Biochemist: The target is a STAS/SEC14 domain-containing protein from Chryseobacterium.

Target sequence: MITILNDAPENVAAFNATGEINREDFDNLVIPHVRNKVEKFDELNYLLYLDTDFTNTDVKSWLKSSLSEINNISHYNRAAIVSNDNEIQKFTDIPGFSNFKFFPKDNVYNALYWCNNGNEPEYKE

Starting binder: SVEDMTSEELAIRETRLLIRLPVLKKKYAKAVKQGLKLRAGKAQFEIKFTQFQLRRVRERMAAQ

Structural biologist: All structures and binding outcomes here are computed predictions, not measurements.

Biochemist: The first trial pairs Lys37Gly with Phe49Asp. Binder Lys37 touches target Leu5, Asn16 and Tyr49 and salt-bridges to Asp51, while binder Phe49 rests against target Tyr123 and Lys124. Are the substitutions worth keeping?

Structural biologist: No, predicted binding declines sharply, and no reliable binding arrangement emerges. Stripping contacts from two patches at once probably costs too much, and glycine may also loosen the binder's second helix.

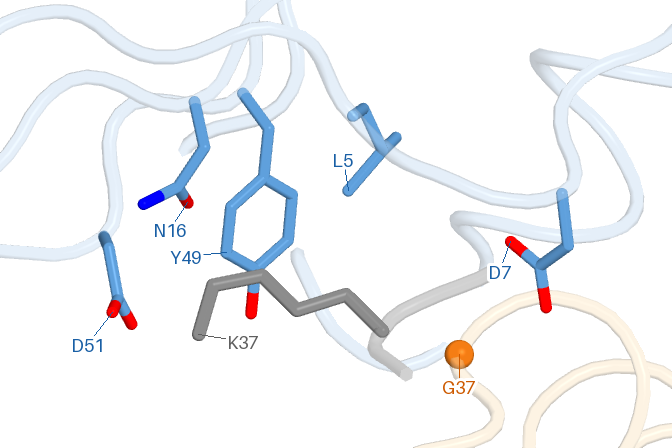
Lys37Gly, with the old side chain gray, the new residue orange, and target residues including Leu5, Asn16, Tyr49 and Asp51 blue. Throughout, dashed lines are the polar contacts of just the one model drawn; some don't hold up in repeat predictions, and the text doesn't count them.

Biochemist: Binder Gln44 grazes target Asp106, and binder Phe52 lies against target Tyr123. How does a variant with Gln44Ser and Phe52Trp bind compared with the start?

Structural biologist: More tightly, by prediction, so both carry forward. Ser44 makes no lasting contact, while Trp52 reaches target Tyr123 and Lys124. The larger ring may help, though the two effects aren't separated.

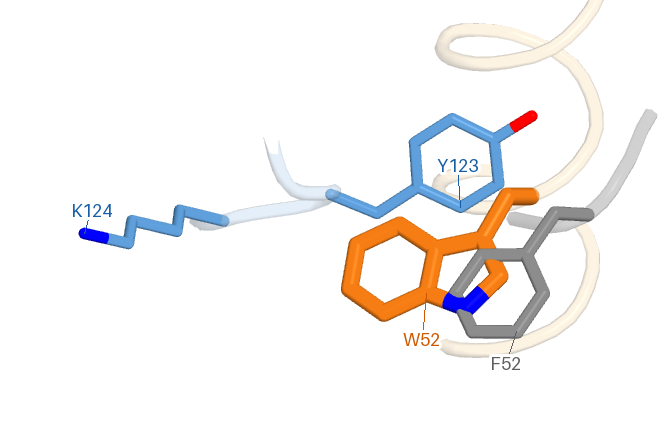
Phe52Trp beside target Tyr123 and Lys124.

Biochemist: Gain, loss or no change from Phe45Lys with Trp52Glu? Besides that tryptophan, this replaces a second-helix ring touching target Tyr109, Pro121 and Tyr123.

Structural biologist: A large predicted loss, with the binder's placement uncertain. Charged side chains probably stand in poorly for aromatics against these target rings.

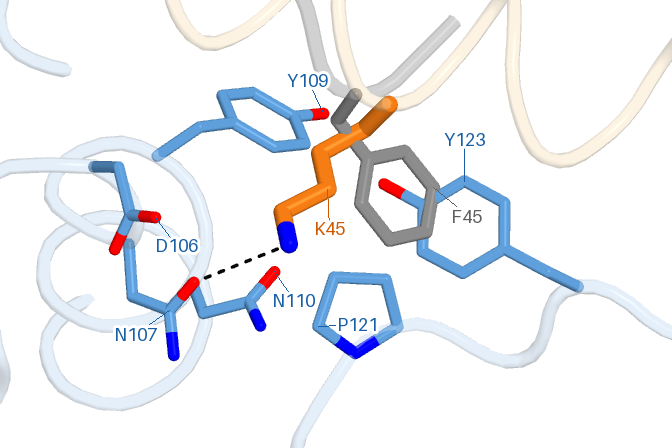
Phe45Lys near target Tyr109, Pro121 and Tyr123.

Biochemist: Leu36Arg changes a loop residue touching target Asp7, and Phe45Met replaces that same ring. Would the complex be more or less stable with both?

Structural biologist: Much less stable in the prediction, with no dependable pose. Flexible methionine may lack the flat face this site needs, but the arginine could also be responsible.

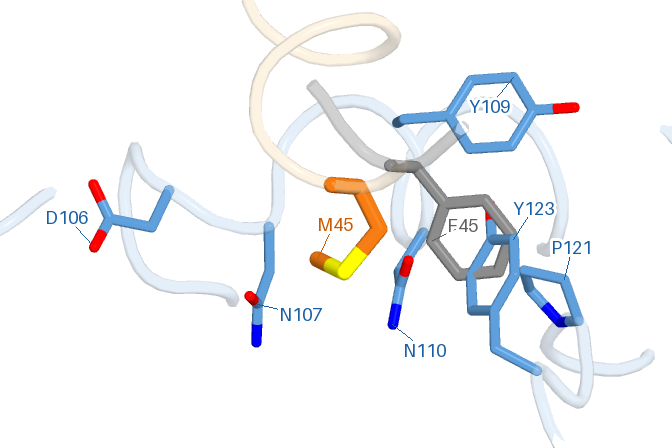
Phe45Met near target Tyr109, Pro121 and Tyr123.

Biochemist: Are Lys37Ile and Leu38Val worth adopting? The lysine currently contacts target Asn16, Tyr49 and Asp51; the leucine contacts target Leu5, Asp7, Ala8 and Leu112.

Structural biologist: Yes, predicted binding improves, giving the best design so far. Ile37 gives up the salt bridge but nestles against target Leu5, Asn16, Tyr49 and Val108. Val38 still touches target Asp7 and Leu112, and binder Lys48 gains polar links to target Asp106 and Asn107. Better nonpolar packing may outweigh the loss of backbone hydrogen bonds to Asp7.

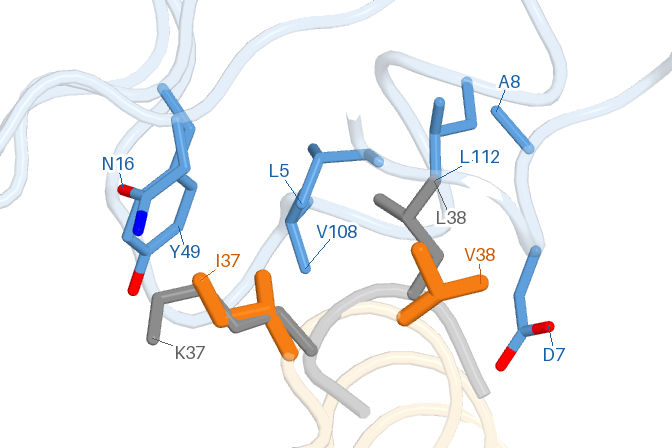
Lys37Ile and Leu38Val among target Leu5, Asp7, Tyr49, Val108 and Leu112.

Biochemist: Phe45Ile and Phe49Glu replace two rings that both touch target Tyr123. How does that variant compare with the best design so far?

Structural biologist: It is predicted to bind far more weakly, without a trustworthy pose. Lost aromatic packing is plausible, but this trial can't say which ring matters.

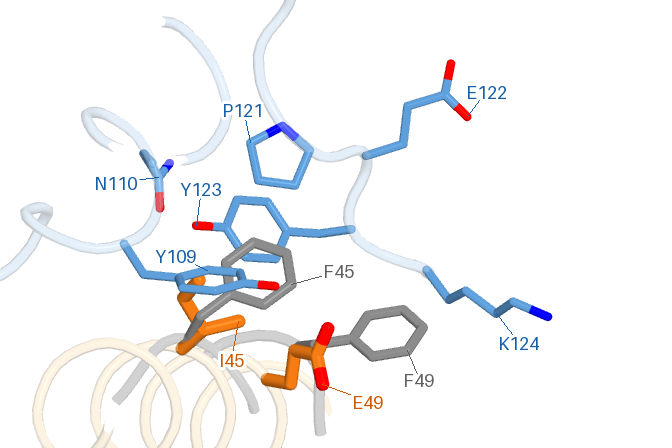
Phe45Ile and Phe49Glu near target Tyr109, Pro121, Tyr123 and Lys124.

Biochemist: Ile37Val shortens the side chain against target Leu5 and Val108, while Phe45Ile removes the ring against target Tyr109. Together, gain, loss or no change?

Structural biologist: A large computed loss, and the contacts can't be read reliably. Ile45 is shared with the previous trial, which casts suspicion on it.

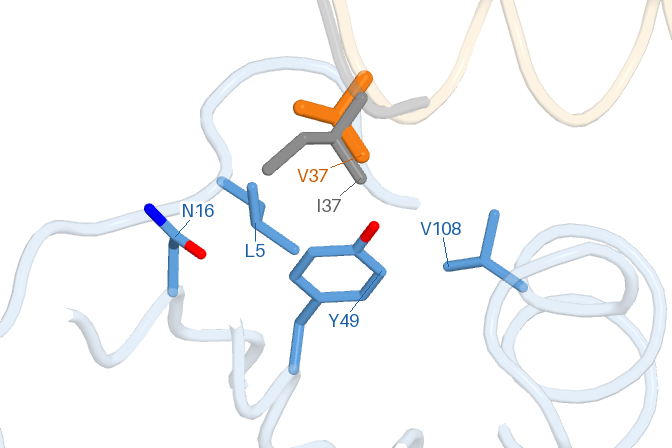
Ile37Val among target Leu5, Asn16, Tyr49 and Val108.

Biochemist: With Phe45Glu and Phe49Val replacing those rings beside target Tyr123, is the complex more or less stable?

Structural biologist: Far less stable, as modelled. Glu45 touches target Tyr109 and hydrogen-bonds to Asn110 and Tyr123 but misses Pro121, and Val49 keeps only target Tyr123. The new hydrogen bonds apparently can't repay the lost packing.

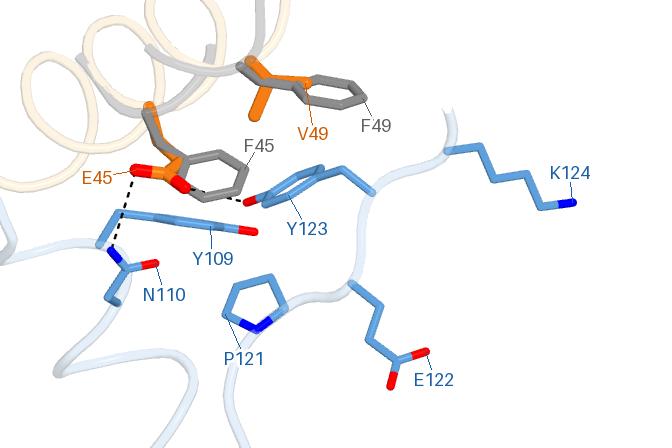
Phe45Glu and Phe49Val near target Tyr109, Asn110, Pro121 and Tyr123.

Biochemist: Binder Val2, in a loop, makes a backbone hydrogen bond to target Glu125. Is Val2Asn worth keeping alongside Phe45Asn, at the ring facing target Pro121?

Structural biologist: No, predicted binding falls steeply, leaving no convincing pose. Small, polar asparagine probably can't cover the surface Phe45 does, although Val2Asn may contribute.

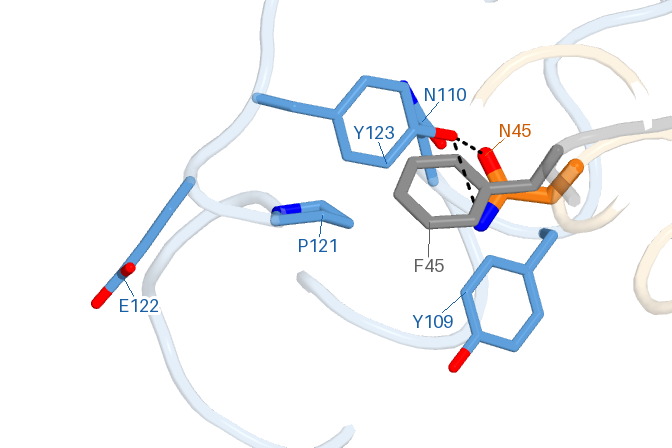
Phe45Asn near target Tyr109, Pro121 and Tyr123.

Biochemist: Binder Lys48 bonds with target Asp106 and Asn107, and binder Trp52 now lies against target Tyr123 and Glu125. How does Lys48Tyr with Trp52Ser compare?

Structural biologist: Its computed binding is much weaker. Neither new residue holds a steady contact, so losing a salt bridge and a broad ring together is the likely cause.

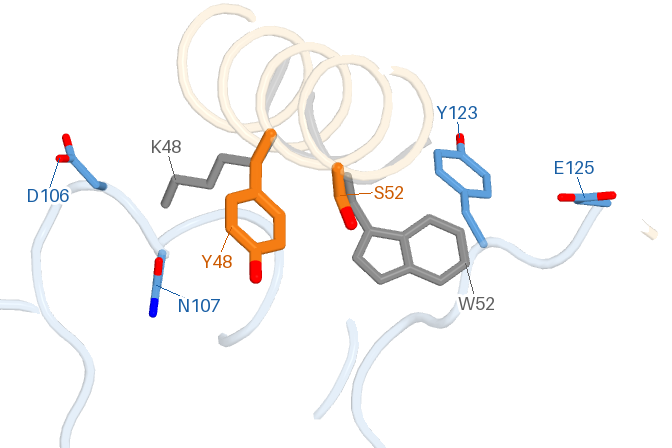
Lys48Tyr and Trp52Ser with target Asp106, Asn107, Tyr123 and Glu125.

Biochemist: Binder Arg56, further along the second helix, salt-bridges to target Glu125. Gain, loss or no change from Arg56Lys?

Structural biologist: Essentially no predicted change, so arginine stays. Lysine only brushes Glu125, suggesting that this bridge adds little.

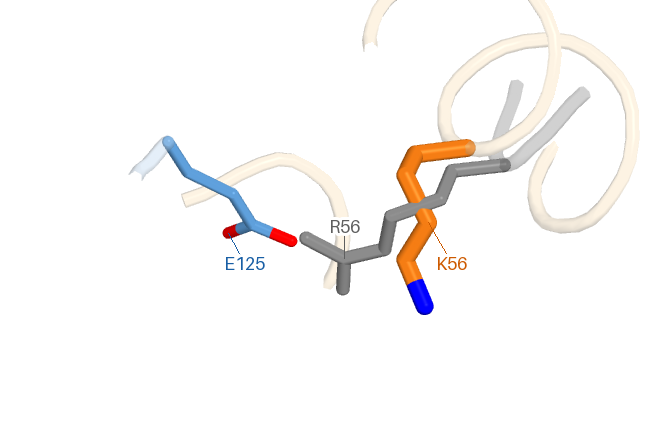
Arg56Lys beside target Glu125.

Biochemist: Binder Ser44 hardly reaches target Asp106. Would Ser44His make the complex more or less stable?

Structural biologist: About equally stable by prediction, so serine stays. Histidine touches Asp106 and hydrogen-bonds to its backbone, but binder Lys48 loses its bonds to target Asp106 and Asn107. The effects may cancel.

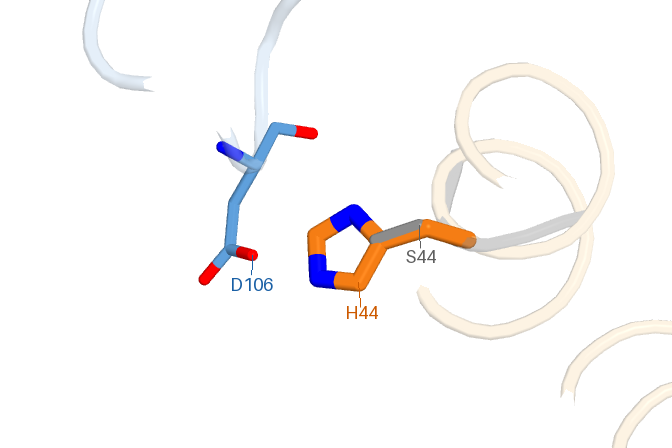
Ser44His beside target Asp106.

Biochemist: Is Trp52Glu alone worth adopting, replacing the ring against target Tyr123 and Glu125?

Structural biologist: No, predicted binding declines. Glutamate finds no stable partner. It offers little surface for packing, and nearby Glu125 may repel it.

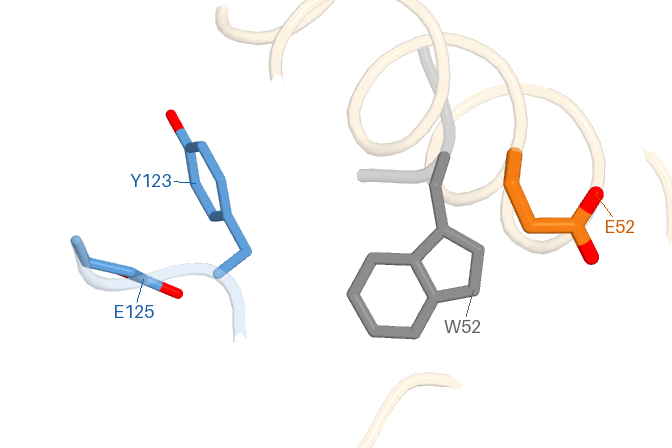
Trp52Glu with target Tyr123 and Glu125.

Biochemist: Binder Lys42, on the second helix, leans on target Tyr109. How does the Lys42Gln variant bind?

Structural biologist: About like the best design so far, in the prediction, so it isn't kept. Glutamine leans on Tyr109 too, suggesting that the contact needs no charge.

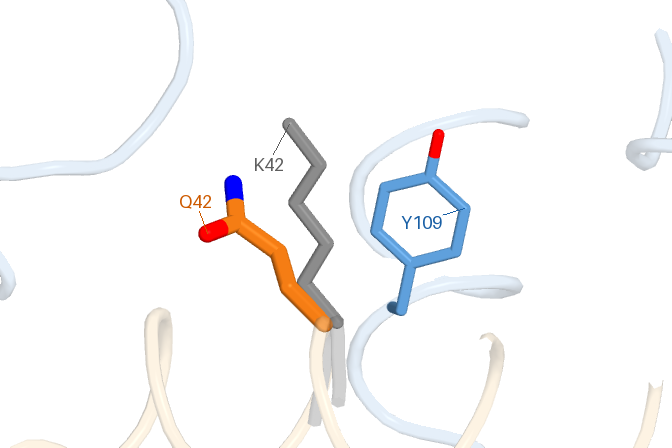
Lys42Gln beside target Tyr109.

Biochemist: Gain, loss or no change from Val2Met, at the backbone hydrogen bond to target Glu125?

Structural biologist: No appreciable computed change, and valine remains. Methionine trades the hydrogen bond for packing against Glu125, apparently an even exchange.

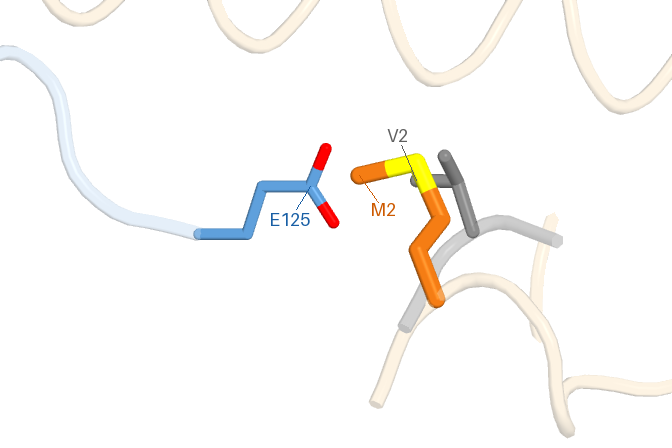
Val2Met beside target Glu125.

Biochemist: Ser44Thr alters the residue skimming target Asp106, and Trp52Met the one covering target Tyr123 and Glu125. More or less stable with both?

Structural biologist: Less stable, as modelled. Thr44 settles against Asp106, but Met52 touches only Tyr123. Losing the broad ring probably outweighs the added contact, though neither substitution is isolated.

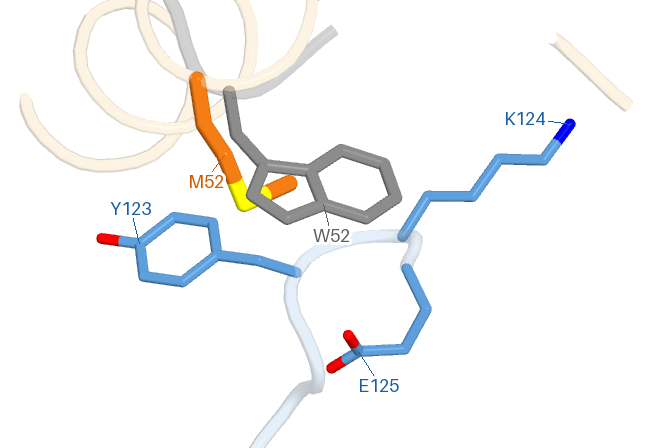
Trp52Met with target Tyr123, Lys124 and Glu125.

Biochemist: Is Phe49Glu worth keeping by itself? That ring rests on target Tyr123 and Lys124.

Structural biologist: Yes, predicted binding improves, and it carries forward. Glu49 still touches Tyr123 and hydrogen-bonds to the Lys124 backbone. Binder Gln53 now bonds to that backbone too, and binder Lys48 reaches Tyr123. This target loop seems to welcome polar partners, which points to Phe45Ile as the problem in the earlier pairing.

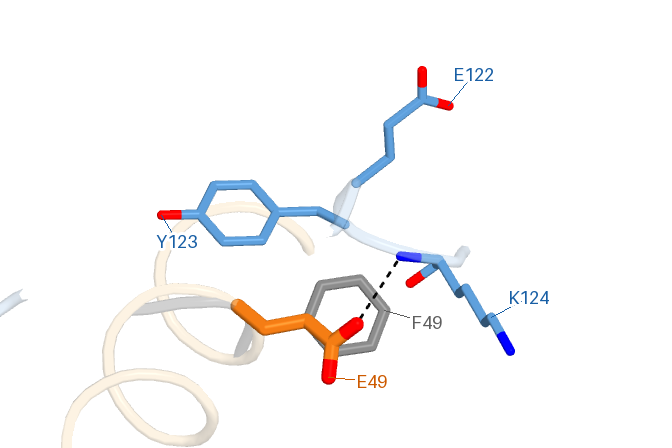
Phe49Glu beside target Glu122, Tyr123 and Lys124.

Biochemist: How does Ile37Glu with Trp52Ala compare? The isoleucine contacts target Leu5, Asn16, Tyr49 and Val108, and the tryptophan target Tyr123 and Glu125.

Structural biologist: It is expected to bind more weakly. Glu37 hydrogen-bonds to Asn16 but loses Val108 and sits near the target's negative Asp51, while Ala52 retains only Tyr123. Repulsion and reduced packing could both contribute.

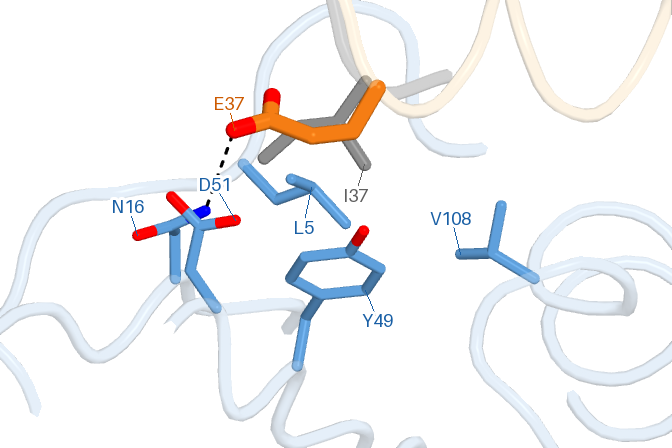
Ile37Glu among target Leu5, Asn16, Tyr49, Asp51 and Val108.

Biochemist: Which design is best overall?

Structural biologist: The one carrying Lys37Ile, Leu38Val, Gln44Ser, Phe49Glu and Phe52Trp. It has a confidently modelled interface and is predicted to bind far better than the start.

Its sequence: SVEDMTSEELAIRETRLLIRLPVLKKKYAKAVKQGLIVRAGKASFEIKETQWQLRRVRERMAAQ

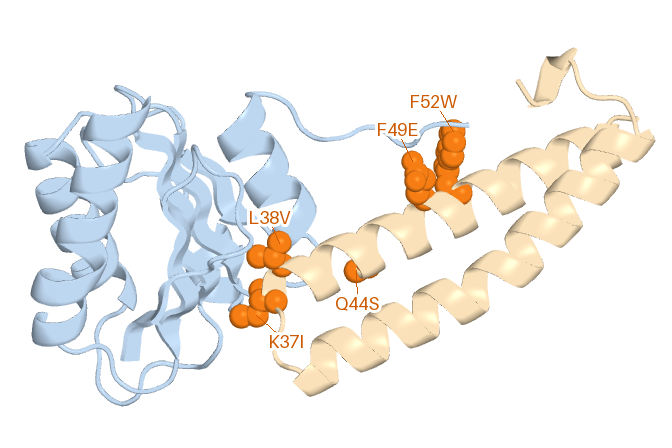
The whole final complex, with the target pale blue, the binder pale orange, and side chains that differ from the start as orange spheres.

Biochemist: What does this target want from a binder?

Structural biologist: The predictions favor a helix presenting Phe45 to target Tyr109, Pro121 and Tyr123, and a broad aromatic, Trp52, to target Tyr123 and Glu125. Every variant lacking Phe45 fares far worse, although each carries a second substitution. They also favor branched nonpolar residues at binder positions 37 and 38, facing target Leu5, Tyr49, Val108 and Leu112, and glutamate at binder position 49 to bond with the target's Lys124 backbone. Binder Lys48 appears useful opposite target Asp106, while binder positions 2, 42, 44 and 56 tolerate the single substitutions tried.

The predictions argue against replacing Phe45, even with another hydrophobic residue, and against small or acidic residues at binder position 52. Less certainly, they disfavor glycine at binder position 37, or a negative charge there beside target Asp51.